User: How does an antibody grip a mostly helical surface where hydrophobic side chains sit among charges of both signs? The target is a DUF3572 domain-containing protein from Rhodospirillales.

Target sequence: MHDTMLSPASAEVTALRALAWLVTDQDRAMRFLALTGCDSQTLRQRAGEAEVLGAVLDFLLDDESALLAFADEVDLPAQSVALARHALPGALRR

Starting antibody Fv: VH: EVQLVESGGSVVQPGRALRLSCAASGIKRGVIEKYWVRQAPGKGLEWLGYILDEVIIEYYADSVKGRFTISRDNSKNTLYLQMNSLRIEDTAVYYCAKYGFRSKKDDSSRYVWGQGTTVTVSS VL: QSVLTQPRSVSGSPGQSVTISCTGTSSDIESFAYVSWYQQHPGKAPKFMIYDDSKRPSGVPDRFSGSKSGNTASLIISGLQAEDEADYYCSSRVSPSNGVFGGGTQLTVL

Folding the sequences together gives this model.
């Protein structure tokens, strides 16, 4: 069980890294854009916004394969992604 | 292996402009965060700005906002720092640094600083 | 403005352990992301010693360790050696793109 006191800044940095990871793969990026209704320009220009960062983490949390691949690439326990989501706005909408 | 080499530092008068370069070699695909840091003589380290290669995220410290601009040329694997309206207090060694998630087996390629380039602003 | 406070200097004898602290206000450290520690010898560029609070890059001796608790991050150096004599800086991000450095700590090996 990871610490439930993950700071908002740590959560935002984790989500920004997840977004950067997401856009390195065309298929993942296209699925994310389709699910959220964003176009790629809007996503890239609004990447620092908490709403966008939360949506990225929701996408990962709904896709176990992507979640595990991201967590492995950044050397992060996969549970930390869920902790990061809870520290960002809108976590209860899942 | 990743190397960062800064260049472009020189002696200039206040009010002038200068462009620093950070040439990267050995860069592989992945999440790559780059930033500029400076160190005035006898002082500590100061974050100046940050860029994330795969998204449009830029940040500038208040001390340089509006005067400094980070840009990149991915075809040359080069990061730039355009410094306008230089002041005496901008005198420092300027470093670029990189943090990337390339490979767990080769951490030395993930966390790299350049050697620095010296900017002196004096009348 | 966010400030990370480090002691100006710390000293120890060869073989001993020393701890260098990095303290912010509760909003600074508790909101900070992924504390890093850097070593800088005179005239040289800084070198990463710790990233993401407690992780150690390849090539950094395991006698260097990092932790974070409350509003304080710590760099612990065990088995102190002469070459550890240097300046040490902490840093953290206060937002996805914005960070801050501590003022630095001079470590002297007696």
């Amino acid at each position: 069980m990871h610490d439930t006191m993950l700071s908002p800044a740590s959560a935002e940095v984790t989500a920004l890294r997840a977004l950067a990871w997401l856009v390195t793969d065309q298929d993942r990026a296209m699925r994310f854009l389709a699910l959220t209704g964003c176009d790629s320009q809007t996503l890239r220009q609004r990447a620092g916004e908490a709403e966008v960062l939360g949506a990225v983490l929701d996408f990962l949390l709904d896709d176990e394969s992507a979640l595990l691949a991201f967590a492995d690439e950044v050397d992060l326990p996969a549970q930390s992604v869920a902790l990061a989501r809870h520290a960002l706005p809108g976590a209860l909408r899942r | 292996e990743v190397q960062l080499v800064e260049s472009g530092g020189s002696v200039v008068q206040p009010g002038r402009a200068l462009r620093l370069s950070c040439a990267a070699s050995g860069i592989k695909r992945g999440v790559i965060e780059k930033y500029w840091v400076r160190q005035a003589p006898g002082k500590g380290l100061e974050w100046l700005g940050y860029i994330l290669d795969e998204v449009i995220i830029e940040y500038y410290a208040d001390s340089v906002k509006g005067r400094f601009t980070i840009s990149r040329d991915n075809s040359k694997n080069t990061l730039y720092l355009q410094m306008n309206s230089l002041r005496i207090e901008d005198t420092a060694v300027y470093y670029c640094a990189k943090y990337g998630f390339r490979s767990k087996k080769d951490d030395s390629s993930r966390y790299v600083w350049g050697q620095g380039t010296t900017v002196t602003v004096s009348s | 403005q966010s400030v990370l406070t480090q002691p100006r200097s710390v000293s120890g004898s060869p073989g001993q352990s020393v701890t260098i602290s990095c303290t912010g206000t509760s909003s600074d450290i508790e909101s900070f992301a992924y504390v890093s520690w850097y070593q800088q010898h005179p005239g040289k560029a800084p070198k990463f010693m710790i990233y993401d609070d407690s992780k150690r890059p390849s090539g950094v001796p395991d006698r260097f360790s990092g932790s974070k608790s409350g509003n304080t991050a710590s760099l612990i150096i065990s088995g102190l050696q002469a070459e550890d004599e240097a300046d040490y800086y902490c840093s953290s991000r206060v937002s996805p793109s914005n960070g801050v450095f501590g003022g630095g700590t001079q470590l002297t090996v007696l």

Expert: It has to cover the nonpolar patches while giving any buried charge a partner. Every structure and outcome here comes from computation, with nothing measured experimentally. H: and L: mark the antibody's heavy and light chains, numbered sequentially along each, and target residues have no prefix.

The starting design is the first baseline. Its CDR-H2 loop covers L16, L19 and A20, CDR-H3 reaches the acidic stretch from D72 to D75, and the light chain lies along S7 to R17.

User: Is binding lost with H:V55F and H:I56L in CDR-H2, plus L:A33G in CDR-L1?

Expert: No, predicted binding is preserved, and the baseline stays. The phenylalanine keeps valine's contacts with L19 and A47 and adds V23, L43 and R44. However, H:L56 loses R44, and L:G33 only grazes A9 and S10, where alanine nestled. Gains and losses may cancel, but the mutations can't be judged separately.

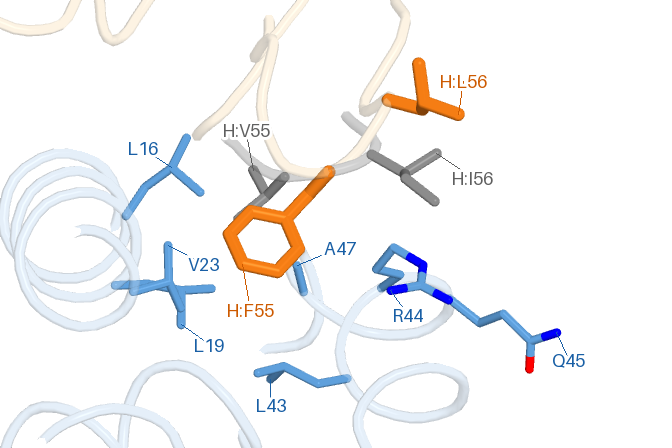
H:V55F and H:I56L near L19, V23, L43, R44 and A47, with old side chains gray, new ones orange and target residues blue. The close-ups each come from a single predicted structure, whose polar contacts are dashed; some don't hold up in repeat predictions, and the text doesn't count them.

User: Could H:F101Y, in CDR-H3, boost affinity?

Expert: No, predicted binding stays level, so the baseline stands. Phenylalanine rests against R17 and V74. Tyrosine keeps V74, adds E73 and hydrogen-bonds to R17, perhaps only repaying the cost of taking its hydroxyl out of water.

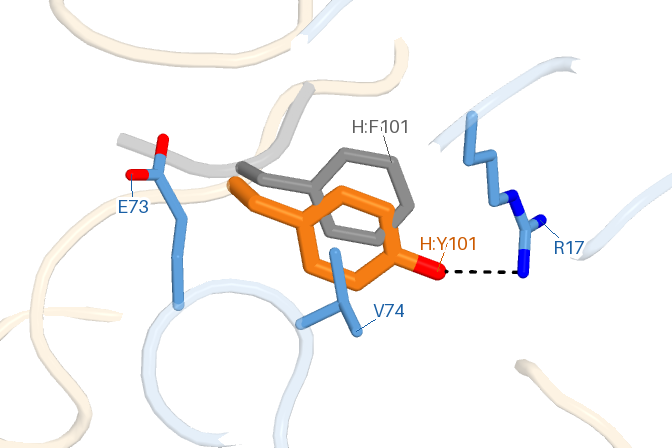
H:F101Y with R17, E73 and V74.

User: How does combining H:L52A, H:I56V and H:F101K compare with the baseline?

Expert: It is predicted to do far worse and is dropped. In the baseline, H:L52 covers L16 and A20, H:I56 meets R44, and H:F101 meets R17 and V74. The new complex can't be modelled reliably. Shrinking two hydrophobic side chains and putting a positive charge near R17 could each hurt, but none can be singled out.

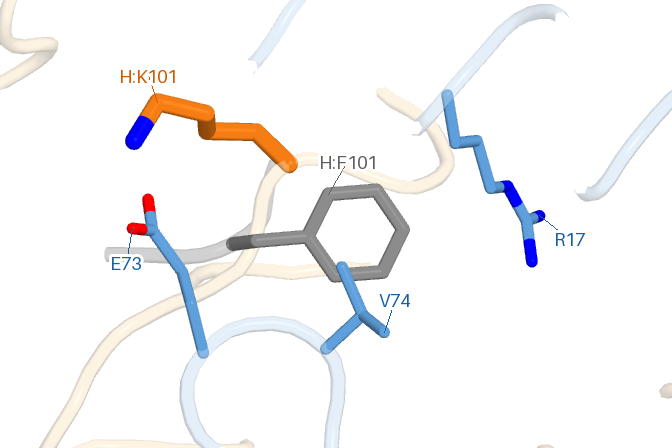
H:F101K, laid onto the earlier design's pose, with R17, E73 and V74.

User: Does H:I57R, in CDR-H2, improve, impair or maintain binding?

Expert: It is predicted to maintain it, leaving the baseline unchanged. Isoleucine lies against L16 and A47, whereas arginine just brushes A47 and G48. Those hydrophobic contacts appear dispensable.

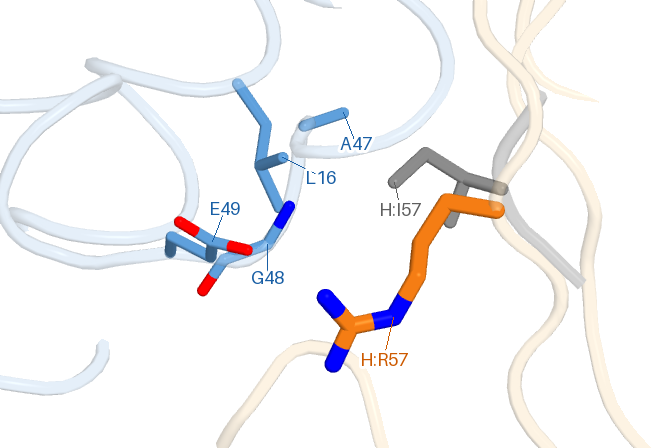
H:I57R with L16, A47, G48 and E49.

User: Does binding suffer with H:E33D, in CDR-H1?

Expert: Yes, predicted binding falls sharply, and the mutation is discarded. The glutamate forms a salt bridge with R17, while the aspartate design has no dependable placement on the target. Aspartate has the same charge but is one methylene shorter, so reach probably matters.

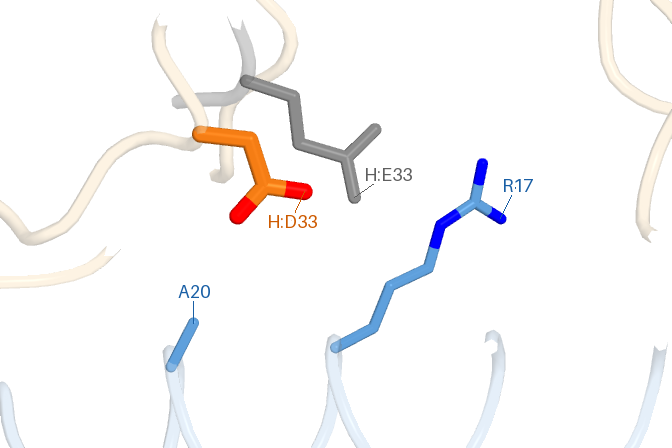
H:E33D with R17 and A20.

User: Could L:F32L, in CDR-L1, strengthen binding?

Expert: Yes, it is predicted to, and this becomes the baseline. Phenylalanine has a backbone hydrogen bond to S7, whereas leucine only skims S7 and S10. The contacts don't explain the gain.

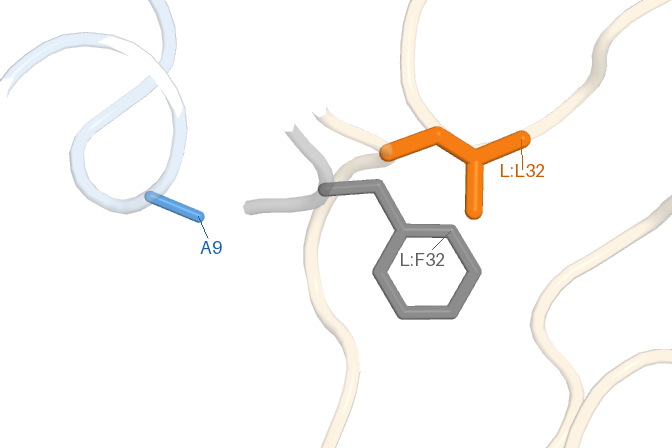
L:F32L with A9.

User: How does H:Y50T, in CDR-H2, measure up to that baseline?

Expert: It is predicted to match it and isn't adopted. Tyrosine makes only glancing contact with L16, and threonine makes no consistent contact. The ring seems to contribute little in this design.

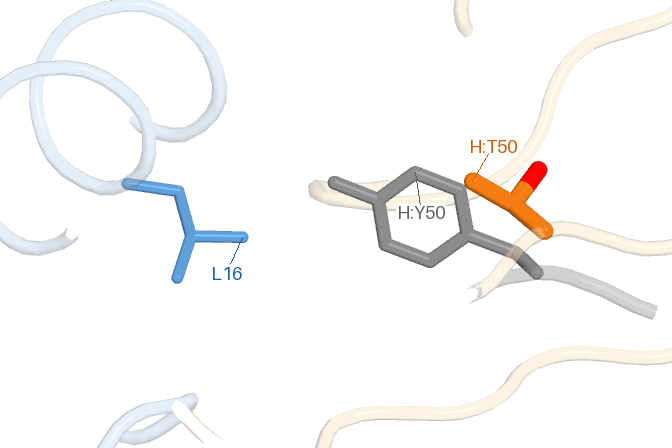
H:Y50T with L16.

User: Would L:P96A, in CDR-L3, help, hurt or make no difference?

Expert: It is predicted to help and joins the baseline. Proline sits against E12, L16 and L53. Alanine gives up L53, keeps the other two and adds a backbone hydrogen bond to E12. Proline has no amide hydrogen to donate, so freeing that backbone group with a compact side chain plausibly explains the gain.

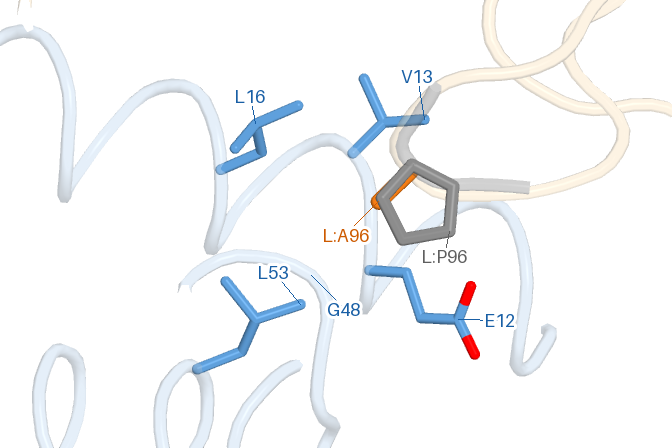
L:P96A with E12, V13, L16, G48 and L53.

User: Is binding lost with H:G30T and H:V31L in CDR-H1, together with H:I57P?

Expert: No, predicted binding improves, and all three are carried forward. In the preceding baseline, neither H:G30 nor H:V31 holds a lasting contact. Now H:T30 grazes T24, and H:L31 covers A20, W21 and T24. H:P57 trades L16 and A47 for R44, against which H:I56 no longer rests. Leucine's longer reach over a largely nonpolar patch is an appealing explanation, but no design isolates it.

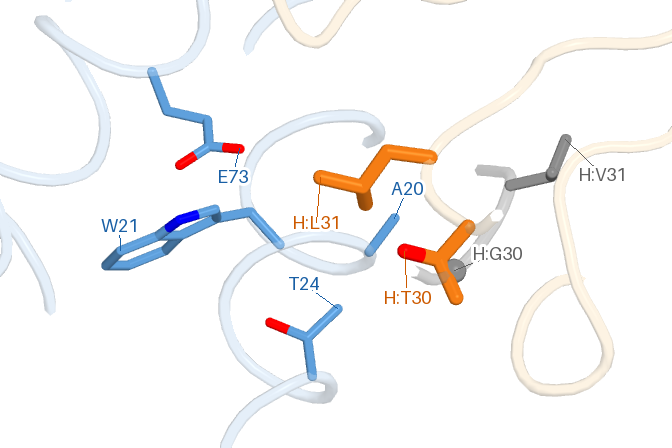
H:V31L and H:G30T with A20, W21, T24 and E73.

User: Could H:V55L raise affinity?

Expert: No, predicted binding holds steady, and valine stays. Valine now touches V23 and L43, while leucine keeps only V23. Together with the earlier phenylalanine design, this suggests the position accepts hydrophobic side chains of several sizes.

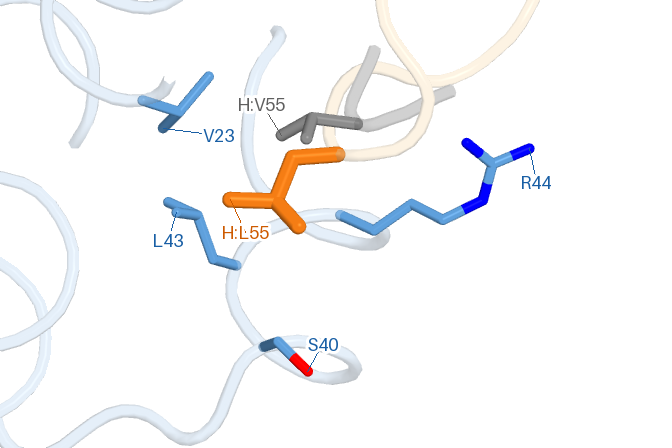
H:V55L with V23, S40, L43 and R44.

User: How does H:R102K, in CDR-H3, fare against the baseline?

Expert: It is predicted to underperform, so arginine stays. Arginine lies along E73 and forms a salt bridge with it. Lysine instead touches D75 and makes a backbone-to-backbone hydrogen bond with E73, while H:S103 loses its own. The charge is unchanged, so arginine's longer reach and broad guanidinium group probably suit this carboxylate better.

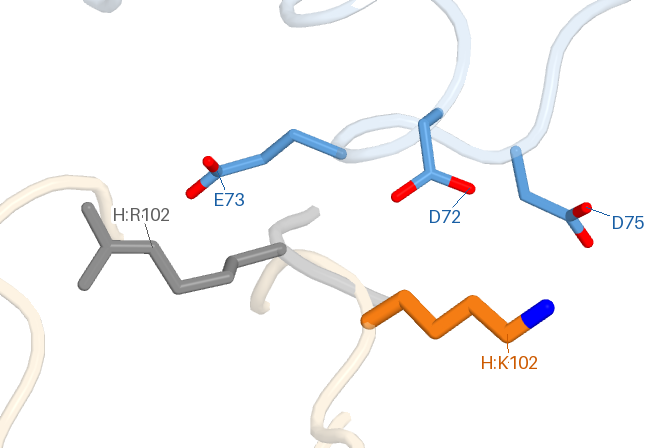
H:R102K with D72, E73 and D75.

User: What do you expect from H:Y99I, in the same loop?

Expert: Predicted binding is impaired, and tyrosine is kept. Its ring rests against R17, whereas isoleucine has no stable contact with the target. The salt bridge from H:R102 to E73 also disappears. An aromatic face suits arginine's flat, charged group, and this one may also help position the loop.

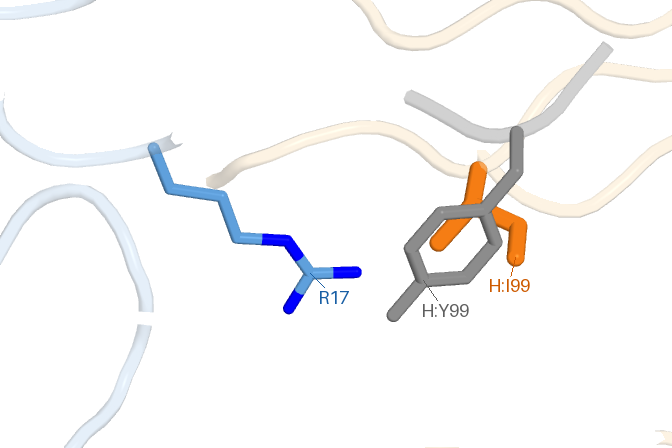
H:Y99I with R17.

User: Does L:A33M cost any binding?

Expert: Yes, the predicted loss is large, so alanine remains. Both residues contact A9 and S10, but with methionine, H:Y50 and H:L52 lose L16, and H:L31 loses T24. H:R102 does gain a salt bridge with D72. The extra bulk probably shifts the whole antibody, which fits with glycine being tolerated here in an earlier combination.

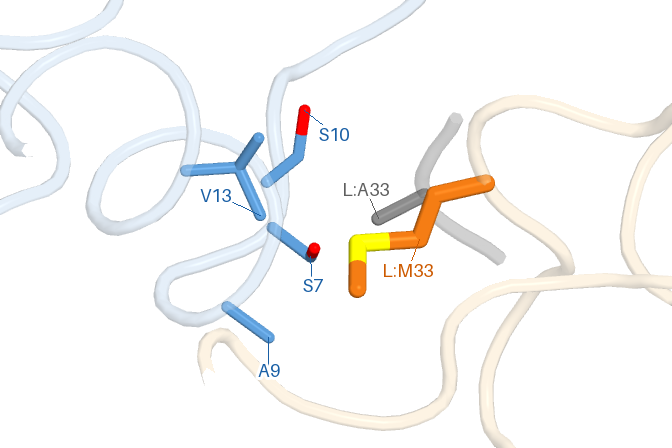
L:A33M with S7, A9, S10 and V13.

User: Could L:A96Q boost binding?

Expert: No, it is predicted to reduce it greatly and is set aside. Glutamine keeps the backbone hydrogen bond to E12 and adds a bond to the G48 backbone, but both it and H:Y50 lose L16. A long polar side chain seems a poor fit beside that leucine, even with an extra hydrogen bond.

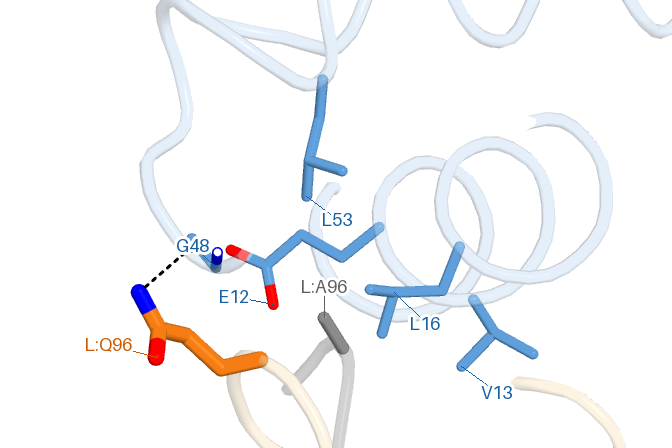
L:A96Q with E12, V13, L16, G48 and L53.

User: How does L:S95R, in CDR-L3, compare with the baseline?

Expert: It is predicted to fall far short and isn't kept. Serine lightly touches A9, E12 and V13. Arginine only brushes E12, forming no salt bridge despite the opposite charge. Across the interface, H:S103 loses its backbone hydrogen bond with E73. Bulk may disturb the fit, though the contacts don't fully explain so large a drop.

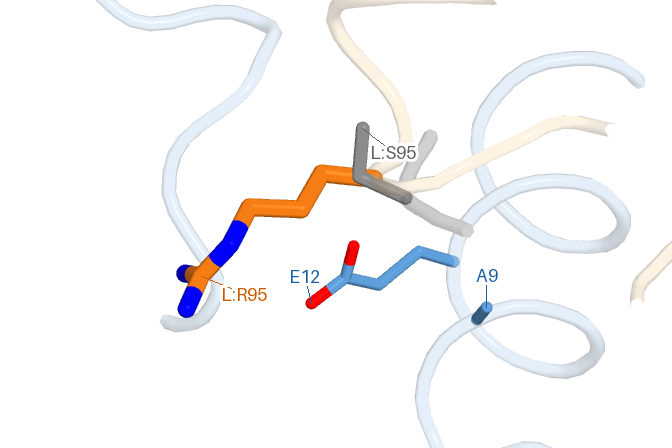
L:S95R with A9 and E12.

User: Which design comes out best overall?

Expert: The one carrying L:F32L, L:P96A, H:G30T, H:V31L and H:I57P. It is predicted to bind far better than the start, and its interface is modelled with confidence.

Its sequence: VH: EVQLVESGGSVVQPGRALRLSCAASGIKRTLIEKYWVRQAPGKGLEWLGYILDEVIPEYYADSVKGRFTISRDNSKNTLYLQMNSLRIEDTAVYYCAKYGFRSKKDDSSRYVWGQGTTVTVSS VL: QSVLTQPRSVSGSPGQSVTISCTGTSSDIESLAYVSWYQQHPGKAPKFMIYDDSKRPSGVPDRFSGSKSGNTASLIISGLQAEDEADYYCSSRVSASNGVFGGGTQLTVL

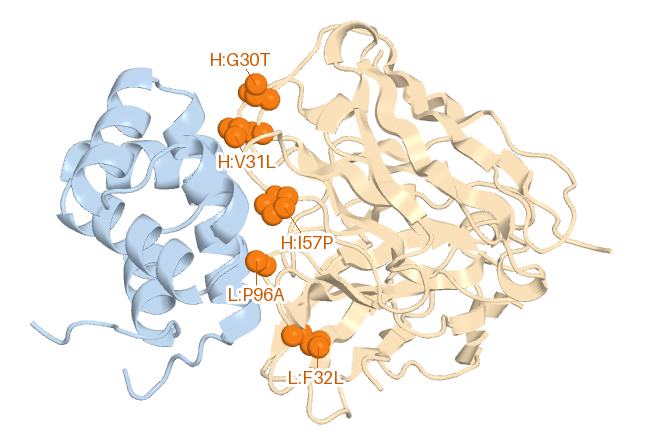
The whole final complex, with the target pale blue, the binder pale orange and side chains that differ from the start as orange spheres.

User: So what does this target want from a binder?

Expert: The predictions favor a close-fitting surround for R17: glutamate at H:33, aromatic rings at H:99 and H:101, and further contacts from L:D52 and L:Y34, which are untested. On the acidic stretch, they favor arginine at H:102 for E73, with H:K104 and L:K55 pairing with D72 and D75.

The nonpolar face is covered by H:L52 over L16 and A20 and by H:L31 over A20, W21 and T24, though neither leucine is tested alone. Near A9 to L16, the predictions favor small residues: alanine at L:33, serine at L:95, and alanine at L:96, where the backbone can bond to E12. Leucine is preferred to phenylalanine at L:32 for unclear reasons, while H:50, H:55 and H:57 appear more forgiving.

They argue against long side chains at those small light-chain positions, against replacing the H:Y99 ring with isoleucine, and against assuming that a swap to the same charge will preserve a salt bridge.